# Varying a nanobody against a Sordariomycetes ABM domain-containing protein

The target was an ABM domain-containing protein from Sordariomycetes: MSASKPELAFQVTIHLAPEDVDKFLEISRPAFERIKSEPGLTFFELYRSPEDPGALSWSEKWTESIEYILQEHVNKDYMKEYLAATEPMFTKPREVKFLNPIGPPFYYQKA

The starting nanobody, numbered sequentially along its chain, was: DVQLQESGGGLVQAGGSLRLSCAASGSISDFFLVGWWRQAPGKEREFVARINSRGSTRLADSVKGRFTISIDSAENTLALQMNRLKPEDTAVYYCFALGSRLYWGQGTQVTVSS

The two are predicted to dock like this:
């Protein structure tokens, strides 16, 4: 088993008016581009809900702890700007689930 | 290029009222959203209220029923009417405008004494 740092996953769901989804993507794009340069980020993907057109979700995986996310990452300047710009757009509070990957054999990505 | 300036802050007794205003260098009704954030000493910024270009408003749960947000088109100002103020409302209040990017005002102090 390769073990250097805890692995963390989390899933976020936000709730927007359906007509505001495109504006959210425009405003949030700089933060989603910037986060790719974080050395601890190993996976990110954004999804739309087919059943609720104003709901967007995404998954992130990190080689950092939940404490790092809550105490250091969210306090970086670009994260603060992202949060201040986007939170006013939400129709209800964001939902966050913090998760730990189970690991093999319960992981697969086809090449 | 967009400048925002708050006014109307001050010291008020608990239970009192204040009206904050925010003047913009451009047409305030042209922004996607305009609104207010606040920050108490030693605390993270907290969303207060916003109004969108269609007139739809949202207020934080902590201020619902006490605060009202509005745009005065004739004055080209954003207003925040704050009623039944509590000591926990003490903060610097920042006007913001969201267009192609986020613009901030310089902040105005509101202090609510018990």
């Amino acid at each position: 088993m390769s073990a250097s740092k805890p692995e963390l996953a989390f899933q976020v769901t936000i709730h927007l008016a359906p007509e505001d989804v495109d504006k959210f993507l425009e405003i949030s794009r700089p933060a989603f581009e910037r986060i790719k340069s974080e050395p601890g980020l190993t996976f990110f993907e954004l999804y739309r809900s087919p059943e609720d057109p104003g709901a967007l979700s995404w998954s992130e995986k990190w080689t950092e702890s939940i404490e790092y996310i809550l105490q250091e990452h969210v306090n970086k300047d670009y994260m603060k700007e992202y949060l201040a710009a986007t939170e006013p757009m939400f129709t209800k509070p964001r939902e966050v689930k913090f998760l730990n990957p189970i690991g093999p054999p319960f992981y697969y990505q086809k090449a | 290029d967009v400048q925002l300036q708050e006014s109307g802050g001050g010291l008020v007794q608990a239970g009192g009222s204040l009206r904050l205003s925010c003047a913009a260098s451009g047409s305030i009704s042209d922004f996607f959203l305009v609104g207010w954030w606040r920050q108490a000493p030693g605390k993270e910024r907290e969303f207060v209220a916003r109004i969108n270009s269609r007139g739809s408003t949202r207020l934080a749960d902590s201020v619902k029923g006490r605060f009202t947000i509005s745009i005065d088109s004739a004055e080209n100002t954003l207003a925040l009417q704050m009623n039944r103020l509590k000591p926990e409302d003490t903060a610097v209040y920042y006007c913001f405008a969201l267009g192609s990017r986020l613009y901030w005002g310089q902040g105005t102090q509101v202090t609510v004494s018990s």

All structures and binding outcomes here came from prediction, and none was measured.

## 1. Positions 96, 98 and 102

Changing the nanobody's phenylalanine 96 to tryptophan, leucine 98 to phenylalanine and leucine 102 to histidine was computed to be highly unfavorable against the starting design, the first reference. These CDR3 residues had rested on target helices: Phe96 on Pro88, Leu98 on Ile27 and Ala85, and Leu102 on Glu81, Ala84 and Ala85. The variant could not be placed confidently, perhaps because bulkier or more polar rings suited this largely nonpolar surface poorly.

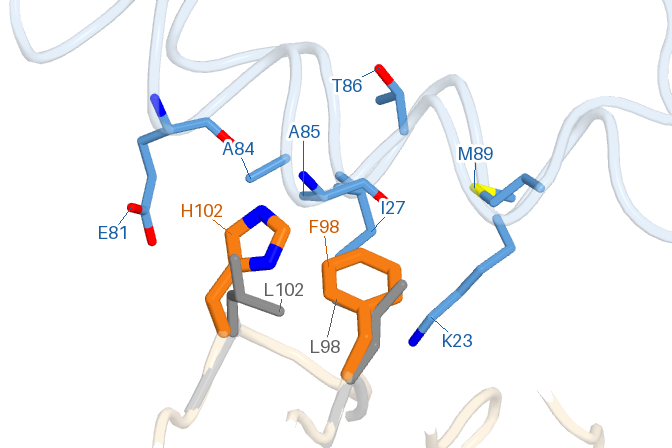
Leucine 102 to histidine and leucine 98 to phenylalanine, overlaid on the reference pose, with old side chains gray, new ones orange and target residues, including Ile27, Glu81 and Ala85, blue. Throughout, dashed lines are the polar contacts of just the one model drawn; only those that persist from model to model count as bonds in the text.

## 2. Positions 50, 58 and 100

With arginine 50 to tryptophan, arginine 58 to leucine and serine 100 to tyrosine, computed binding went down sharply. In CDR2, Arg50 had hydrogen-bonded to the target backbone at Pro88, and Arg58 at Glu87 and Phe90, while Ser100 only grazed the target. No reliable pose emerged, plausibly because neither arginine's replacement could reproduce those bonds.

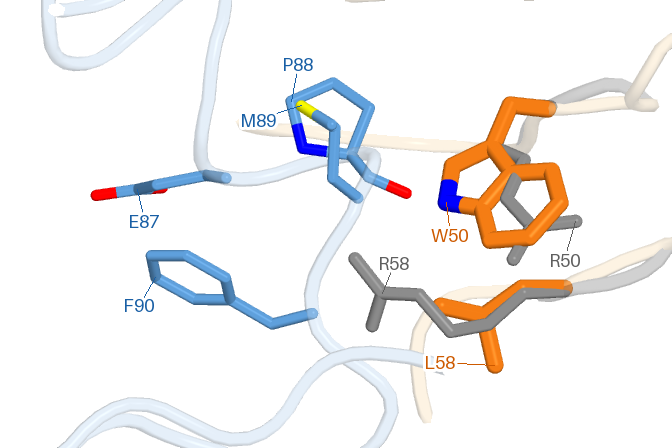
Arginine 58 to leucine and arginine 50 to tryptophan, overlaid near target Glu87, Pro88 and Phe90.

## 3. Positions 33, 98 and 100

Leucine 33 to isoleucine, leucine 98 to valine and serine 100 to histidine gave a better predicted binder, which became the reference. Ile33 in CDR1 kept the contact with target Pro88 and added Met89. The smaller Val98 still met target Ile27 and Ala85, and His100 remained peripheral. Elsewhere, framework Arg45 gained a salt bridge to target Glu81, and Arg54 settled against target Glu19. Branching close to the backbone may have improved the fit, though no single change could be credited.

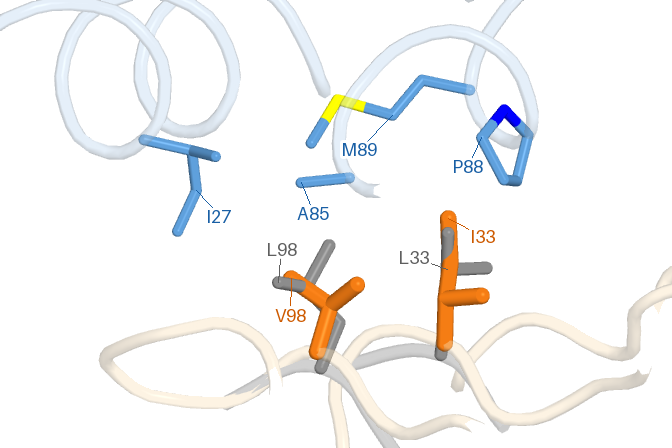
Leucine 98 to valine and leucine 33 to isoleucine beside target Ile27, Ala85, Pro88 and Met89.

## 4. Positions 53 and 98

The calculation strongly disfavored serine 53 to arginine with valine 98 to leucine, and the binding pose became uncertain. Ser53 had made no steady contact, and leucine had already reached target Ile27 and Ala85 in the starting design. The contacts therefore did not explain the loss.

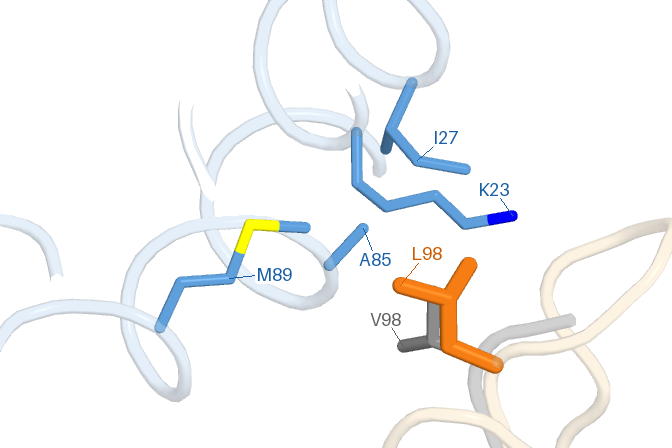
Valine 98 to leucine, overlaid near target Ile27 and Ala85.

## 5. Positions 54 and 58

Arginine 54 to proline with arginine 58 to phenylalanine was expected to hurt badly. Arg54 had formed salt bridges with target Glu19 and Asp20. Neither new side chain could supply a positive charge or donate a hydrogen bond, a likely reason that no dependable complex was found.

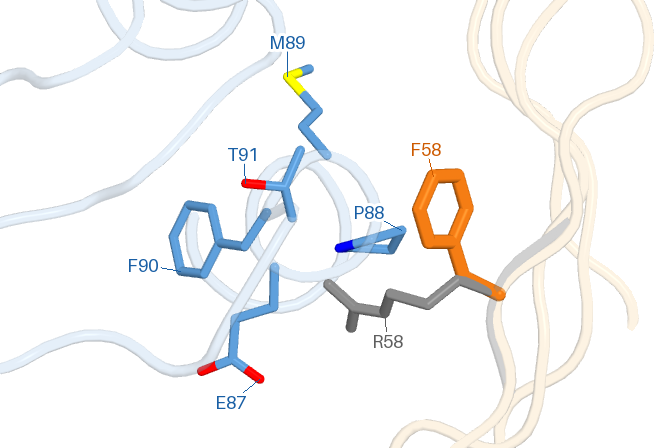
Arginine 58 to phenylalanine, overlaid near target Glu87, Pro88 and Phe90.

## 6. Positions 32 and 102

Phenylalanine 32 to lysine and leucine 102 to methionine made a far poorer predicted binder, with no clear pose. Phe32 in CDR1 had lain against target Asp20, Lys23 and Met89. Lysine gave up that broad ring surface, and flexible methionine may have fitted the target's alanines less snugly.

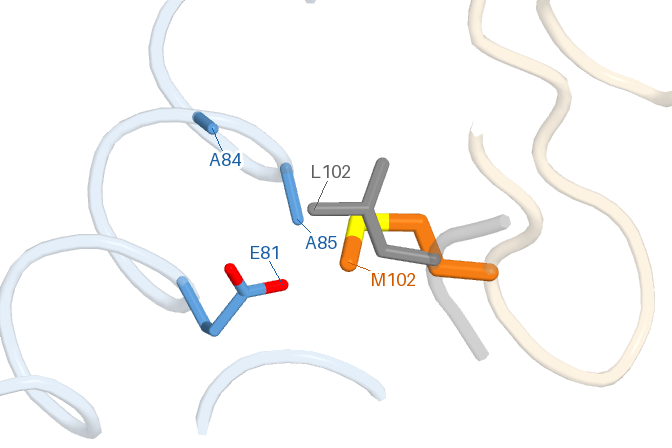
Leucine 102 to methionine, overlaid near target Glu81, Ala84 and Ala85.

## 7. Positions 33 and 50

Computed binding fell steeply after isoleucine 33 to tyrosine and arginine 50 to isoleucine. Both original residues had touched target Pro88. The model could not settle on a pose; tyrosine may have crowded the site, while isoleucine lacked arginine's hydrogen bond donors.

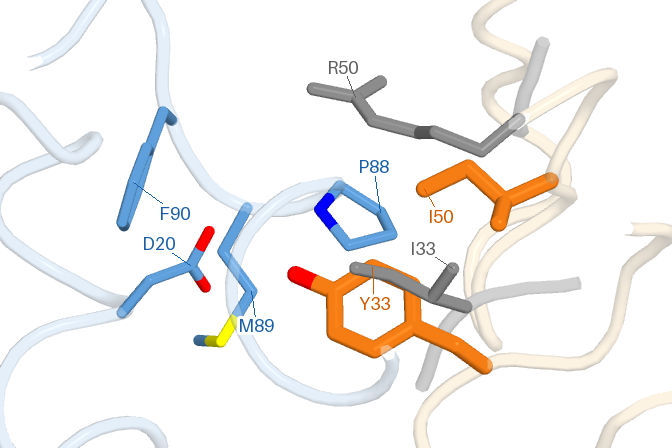
Isoleucine 33 to tyrosine and arginine 50 to isoleucine near target Pro88 and Met89.

## 8. Positions 50 and 58

Arginine 50 to glycine with arginine 58 to glutamine was computed to be very unfavorable and left the pose unresolved. Glycine removed a side chain that had covered target Pro88. Glutamine could still donate hydrogen bonds but, being shorter and neutral, may have served the target's Glu87 and Phe90 backbone less well.

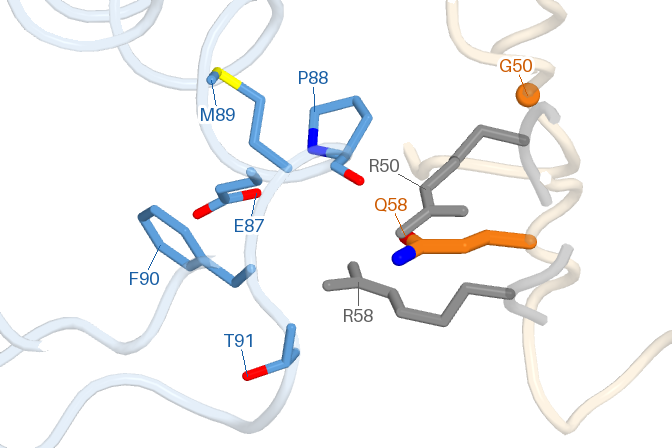
Arginine 58 to glutamine and arginine 50 to glycine near target Glu87, Pro88 and Phe90.

## 9. Positions 54, 96 and 102

Together, arginine 54 to tyrosine, phenylalanine 96 to glycine and leucine 102 to isoleucine were heavily disfavored by the calculation. The variant lacked both the charge that had paired with target Glu19 and Asp20 and a ring that had met target Pro88. Without a trustworthy pose, the milder change at 102 could not be judged.

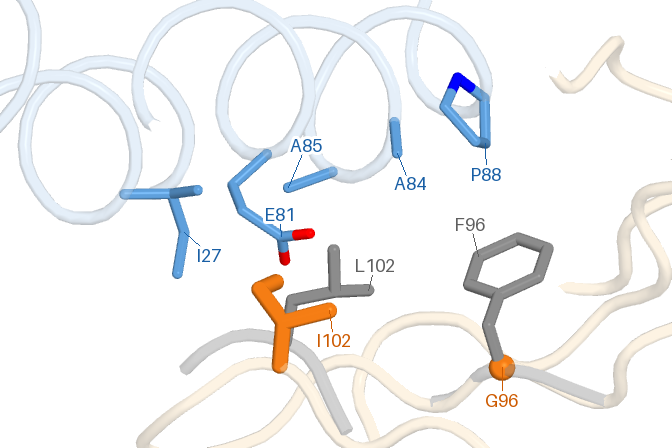
Leucine 102 to isoleucine and phenylalanine 96 to glycine, overlaid near target Ala84, Ala85 and Pro88.

## 10. Positions 32 and 50

Phenylalanine 32 to aspartate with arginine 50 to lysine was expected to hurt greatly, and no convincing pose appeared. Aspartate may have been repelled by target Asp20. Lysine preserved the charge at 50, but not the flat guanidinium group with which arginine could bond to the target backbone.

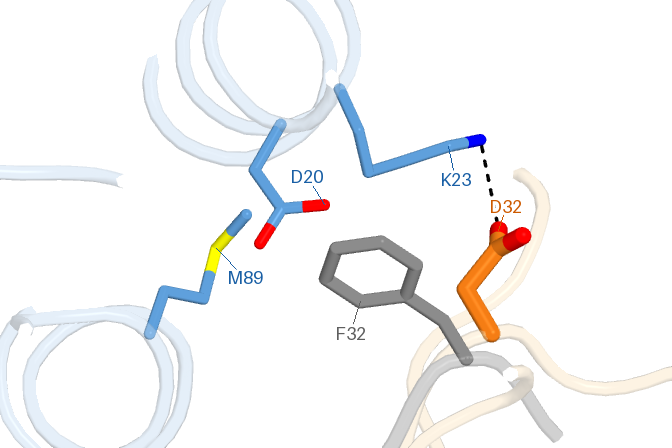
Phenylalanine 32 to aspartate near target Asp20, Lys23 and Met89.

## 11. Positions 54, 58 and 99

A much poorer predicted binder came from arginine 54 to histidine, arginine 58 to leucine and glycine 99 to glutamine. Gly99 had bonded to target Lys23 through its backbone, which glutamine could in principle also do. The uncertain pose more plausibly reflected losing both arginines' polar contacts.

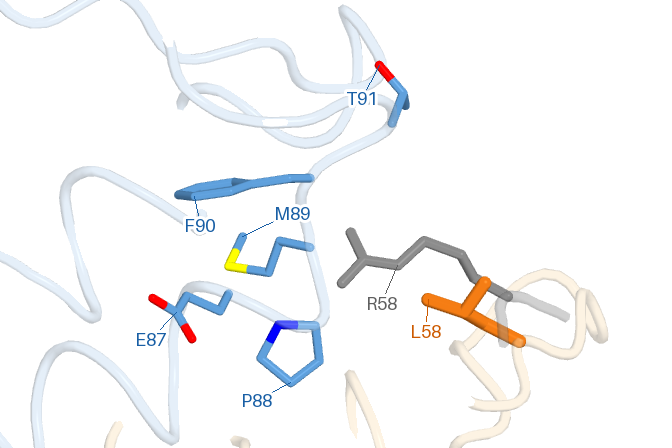
Arginine 58 to leucine near target Glu87, Pro88 and Phe90.

## 12. Positions 99 and 102

With glycine 99 to aspartate and leucine 102 to isoleucine, computed binding went up sharply, and this variant became the reference. Asp99 kept the backbone hydrogen bond to target Lys23, and Ile102 still covered target Glu81, Ala84 and Ala85. Phe32 gained contact with target Ile27, while Arg45 lost its salt bridge. Such modest shifts did not fully explain the gain. A negative charge near the target lysine may have helped, although no salt bridge formed there and neither change was tested alone.

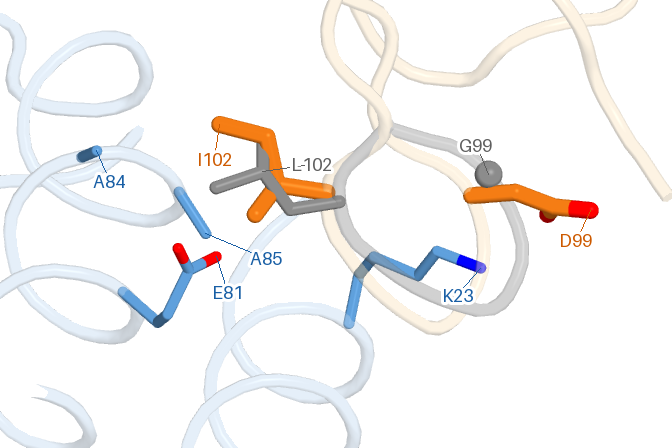
Leucine 102 to isoleucine and glycine 99 to aspartate beside target Lys23, Glu81, Ala84 and Ala85.

## 13. Positions 50, 96 and 100

The calculation strongly disfavored arginine 50 to phenylalanine, phenylalanine 96 to aspartate and histidine 100 to valine, yielding no firm pose. His100 had only brushed the target. The likelier trouble lay around target Pro88, which lost a hydrogen bond donor and faced a charge in place of Phe96.

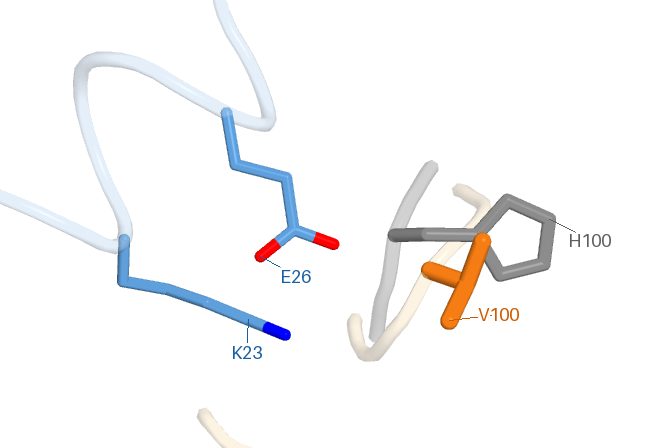
Histidine 100 to valine, overlaid near target Lys23 and Glu26.

## 14. Positions 33, 54 and 99

Isoleucine 33 to valine, arginine 54 to lysine and aspartate 99 to glutamate were computed to be markedly unfavorable. Val33 lost target Met89 and scarcely reached Pro88. Lys54 kept the salt bridge to target Glu19 but not to Asp20, while Glu99 retained the backbone bond to target Lys23. Even conservative changes thus thinned the interface, which probably explained the drop.

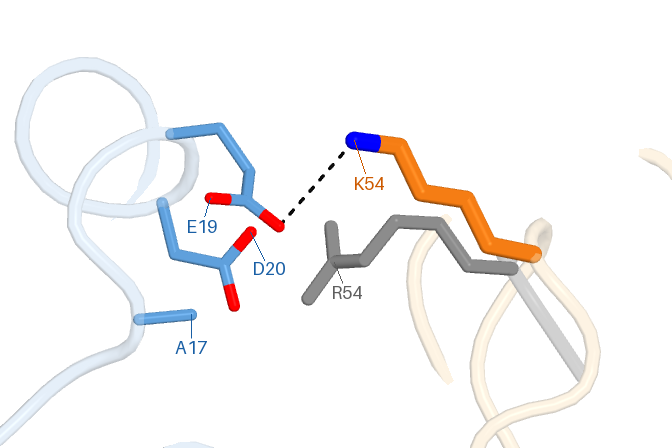
Arginine 54 to lysine near target Ala17, Glu19 and Asp20.

## 15. Positions 58, 96 and 99

After arginine 58 to lysine, phenylalanine 96 to tryptophan and aspartate 99 to leucine, computed binding went far down and the pose was doubtful. Lysine may have failed to bridge the target's Glu87 and Phe90 backbone, and tryptophan may have crowded target Pro88.

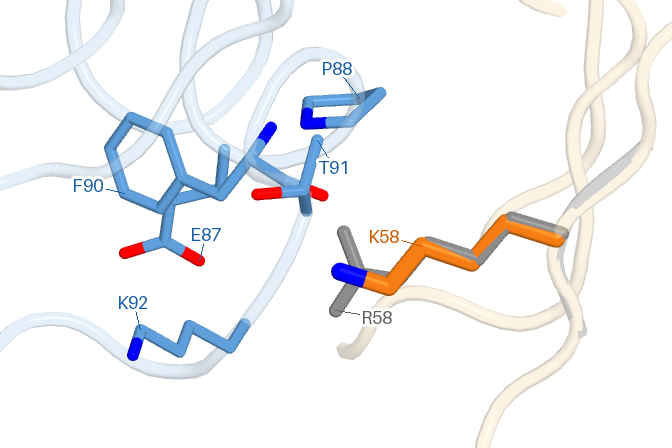
Arginine 58 to lysine, overlaid near target Glu87 and Phe90.

## 16. Positions 50, 96 and 99

Arginine 50 to serine, phenylalanine 96 to leucine and aspartate 99 to serine were expected to hurt severely. Two contacts with target Pro88 passed to smaller side chains, and the charge near target Lys23 disappeared. Any of these might have left the variant without a credible pose.

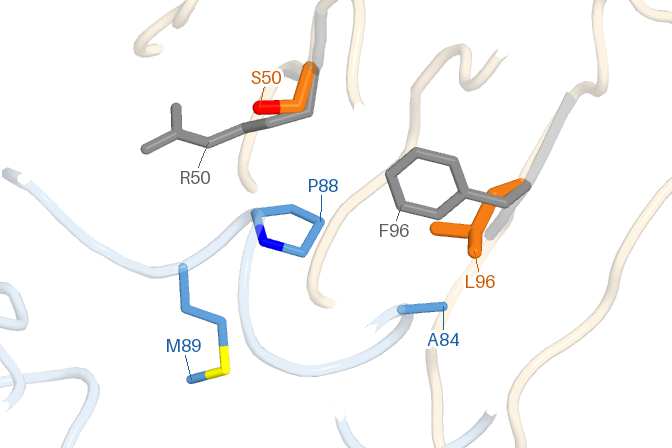
Arginine 50 to serine and phenylalanine 96 to leucine, overlaid near target Ala84 and Pro88.

## 17. Positions 33, 58 and 99

Isoleucine 33 to valine, arginine 58 to leucine and aspartate 99 to tryptophan produced a far poorer predicted binder that could not be reliably positioned. Valine had already fallen short of target Met89 in variant 14, and leucine could not replace Arg58's hydrogen bonds. Tryptophan's own effect remained unknown.

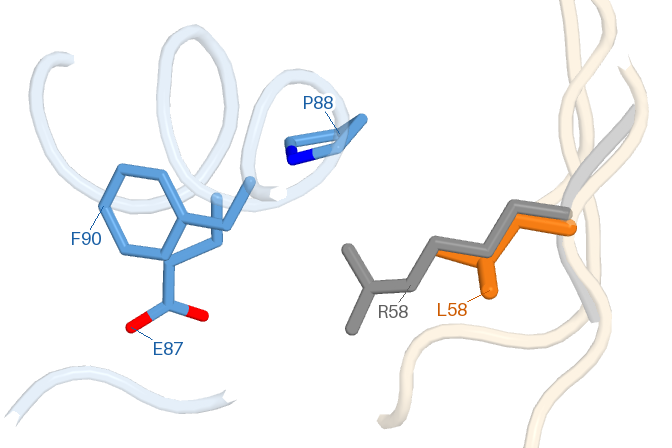
Arginine 58 to leucine near target Glu87, Pro88 and Phe90.

## 18. Positions 32 and 99

Phenylalanine 32 to glutamine with aspartate 99 to glutamate was sharply disfavored by the calculation, with no well-defined pose. Glutamate preserved the charge at 99, so suspicion fell on losing the ring that had spanned target Asp20, Lys23, Ile27 and Met89, though that change was not isolated.

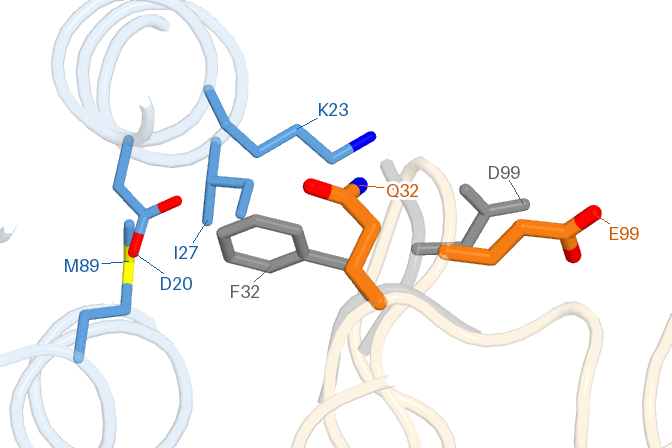
Phenylalanine 32 to glutamine and aspartate 99 to glutamate, overlaid near target Asp20, Lys23, Ile27 and Met89.

## 19. Positions 58, 99 and 100

Computed binding dropped steeply with arginine 58 to lysine, aspartate 99 to glycine and histidine 100 to serine. Two of these restored starting residues near target Lys23, while lysine may again have been a poor substitute at the target's Glu87 and Phe90 backbone. The pose was too uncertain to separate these effects.

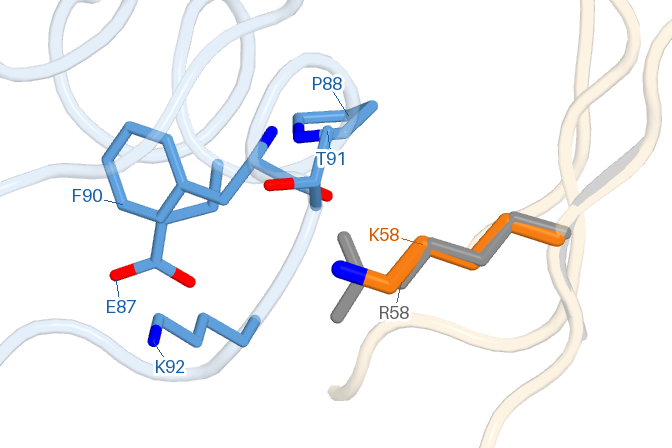
Arginine 58 to lysine, overlaid near target Glu87 and Phe90.

## What the predictions favored

Variant 12 was the best design, a far better predicted binder than the start, with a moderately confident interface. It carried Ile33, Val98, Asp99, His100 and Ile102: DVQLQESGGGLVQAGGSLRLSCAASGSISDFFIVGWWRQAPGKEREFVARINSRGSTRLADSVKGRFTISIDSAENTLALQMNRLKPEDTAVYYCFAVDHRIYWGQGTQVTVSS

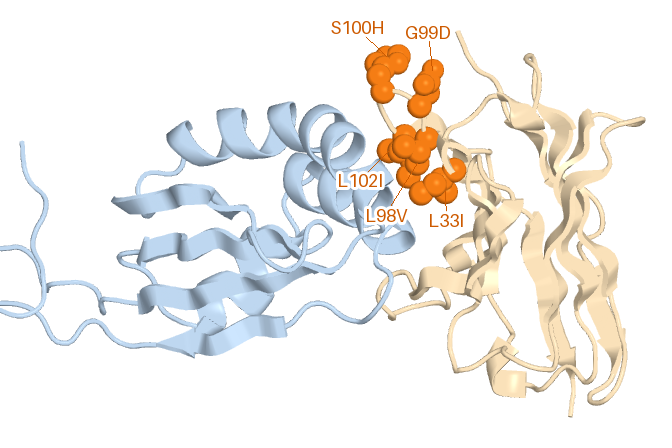
The final complex, with the target pale blue, the nanobody pale orange and side chains differing from the start as orange spheres.

The predictions favored nonpolar coverage of the target helices. Nanobody Ile33, Phe47 and Phe96 surrounded target Pro88, Phe32 reached target Ile27 and Met89, and compact, branched Val98 and Ile102 met target Ala85. Framework Trp37 and Trp104, never varied, lay against target Ala84.

For polar contacts, they favored arginine at nanobody positions 50 and 58, bonding to the target backbone, and at 54, pairing with target Glu19 and Asp20. Aspartate at 99 was favored near target Lys23, while position 100 made little contact.

The predictions argued against replacing those arginines, even with lysine, making position 32 polar, replacing Phe96, or putting large rings at 33 or 98. Because every variant combined several changes, these preferences remained inferences for any single position.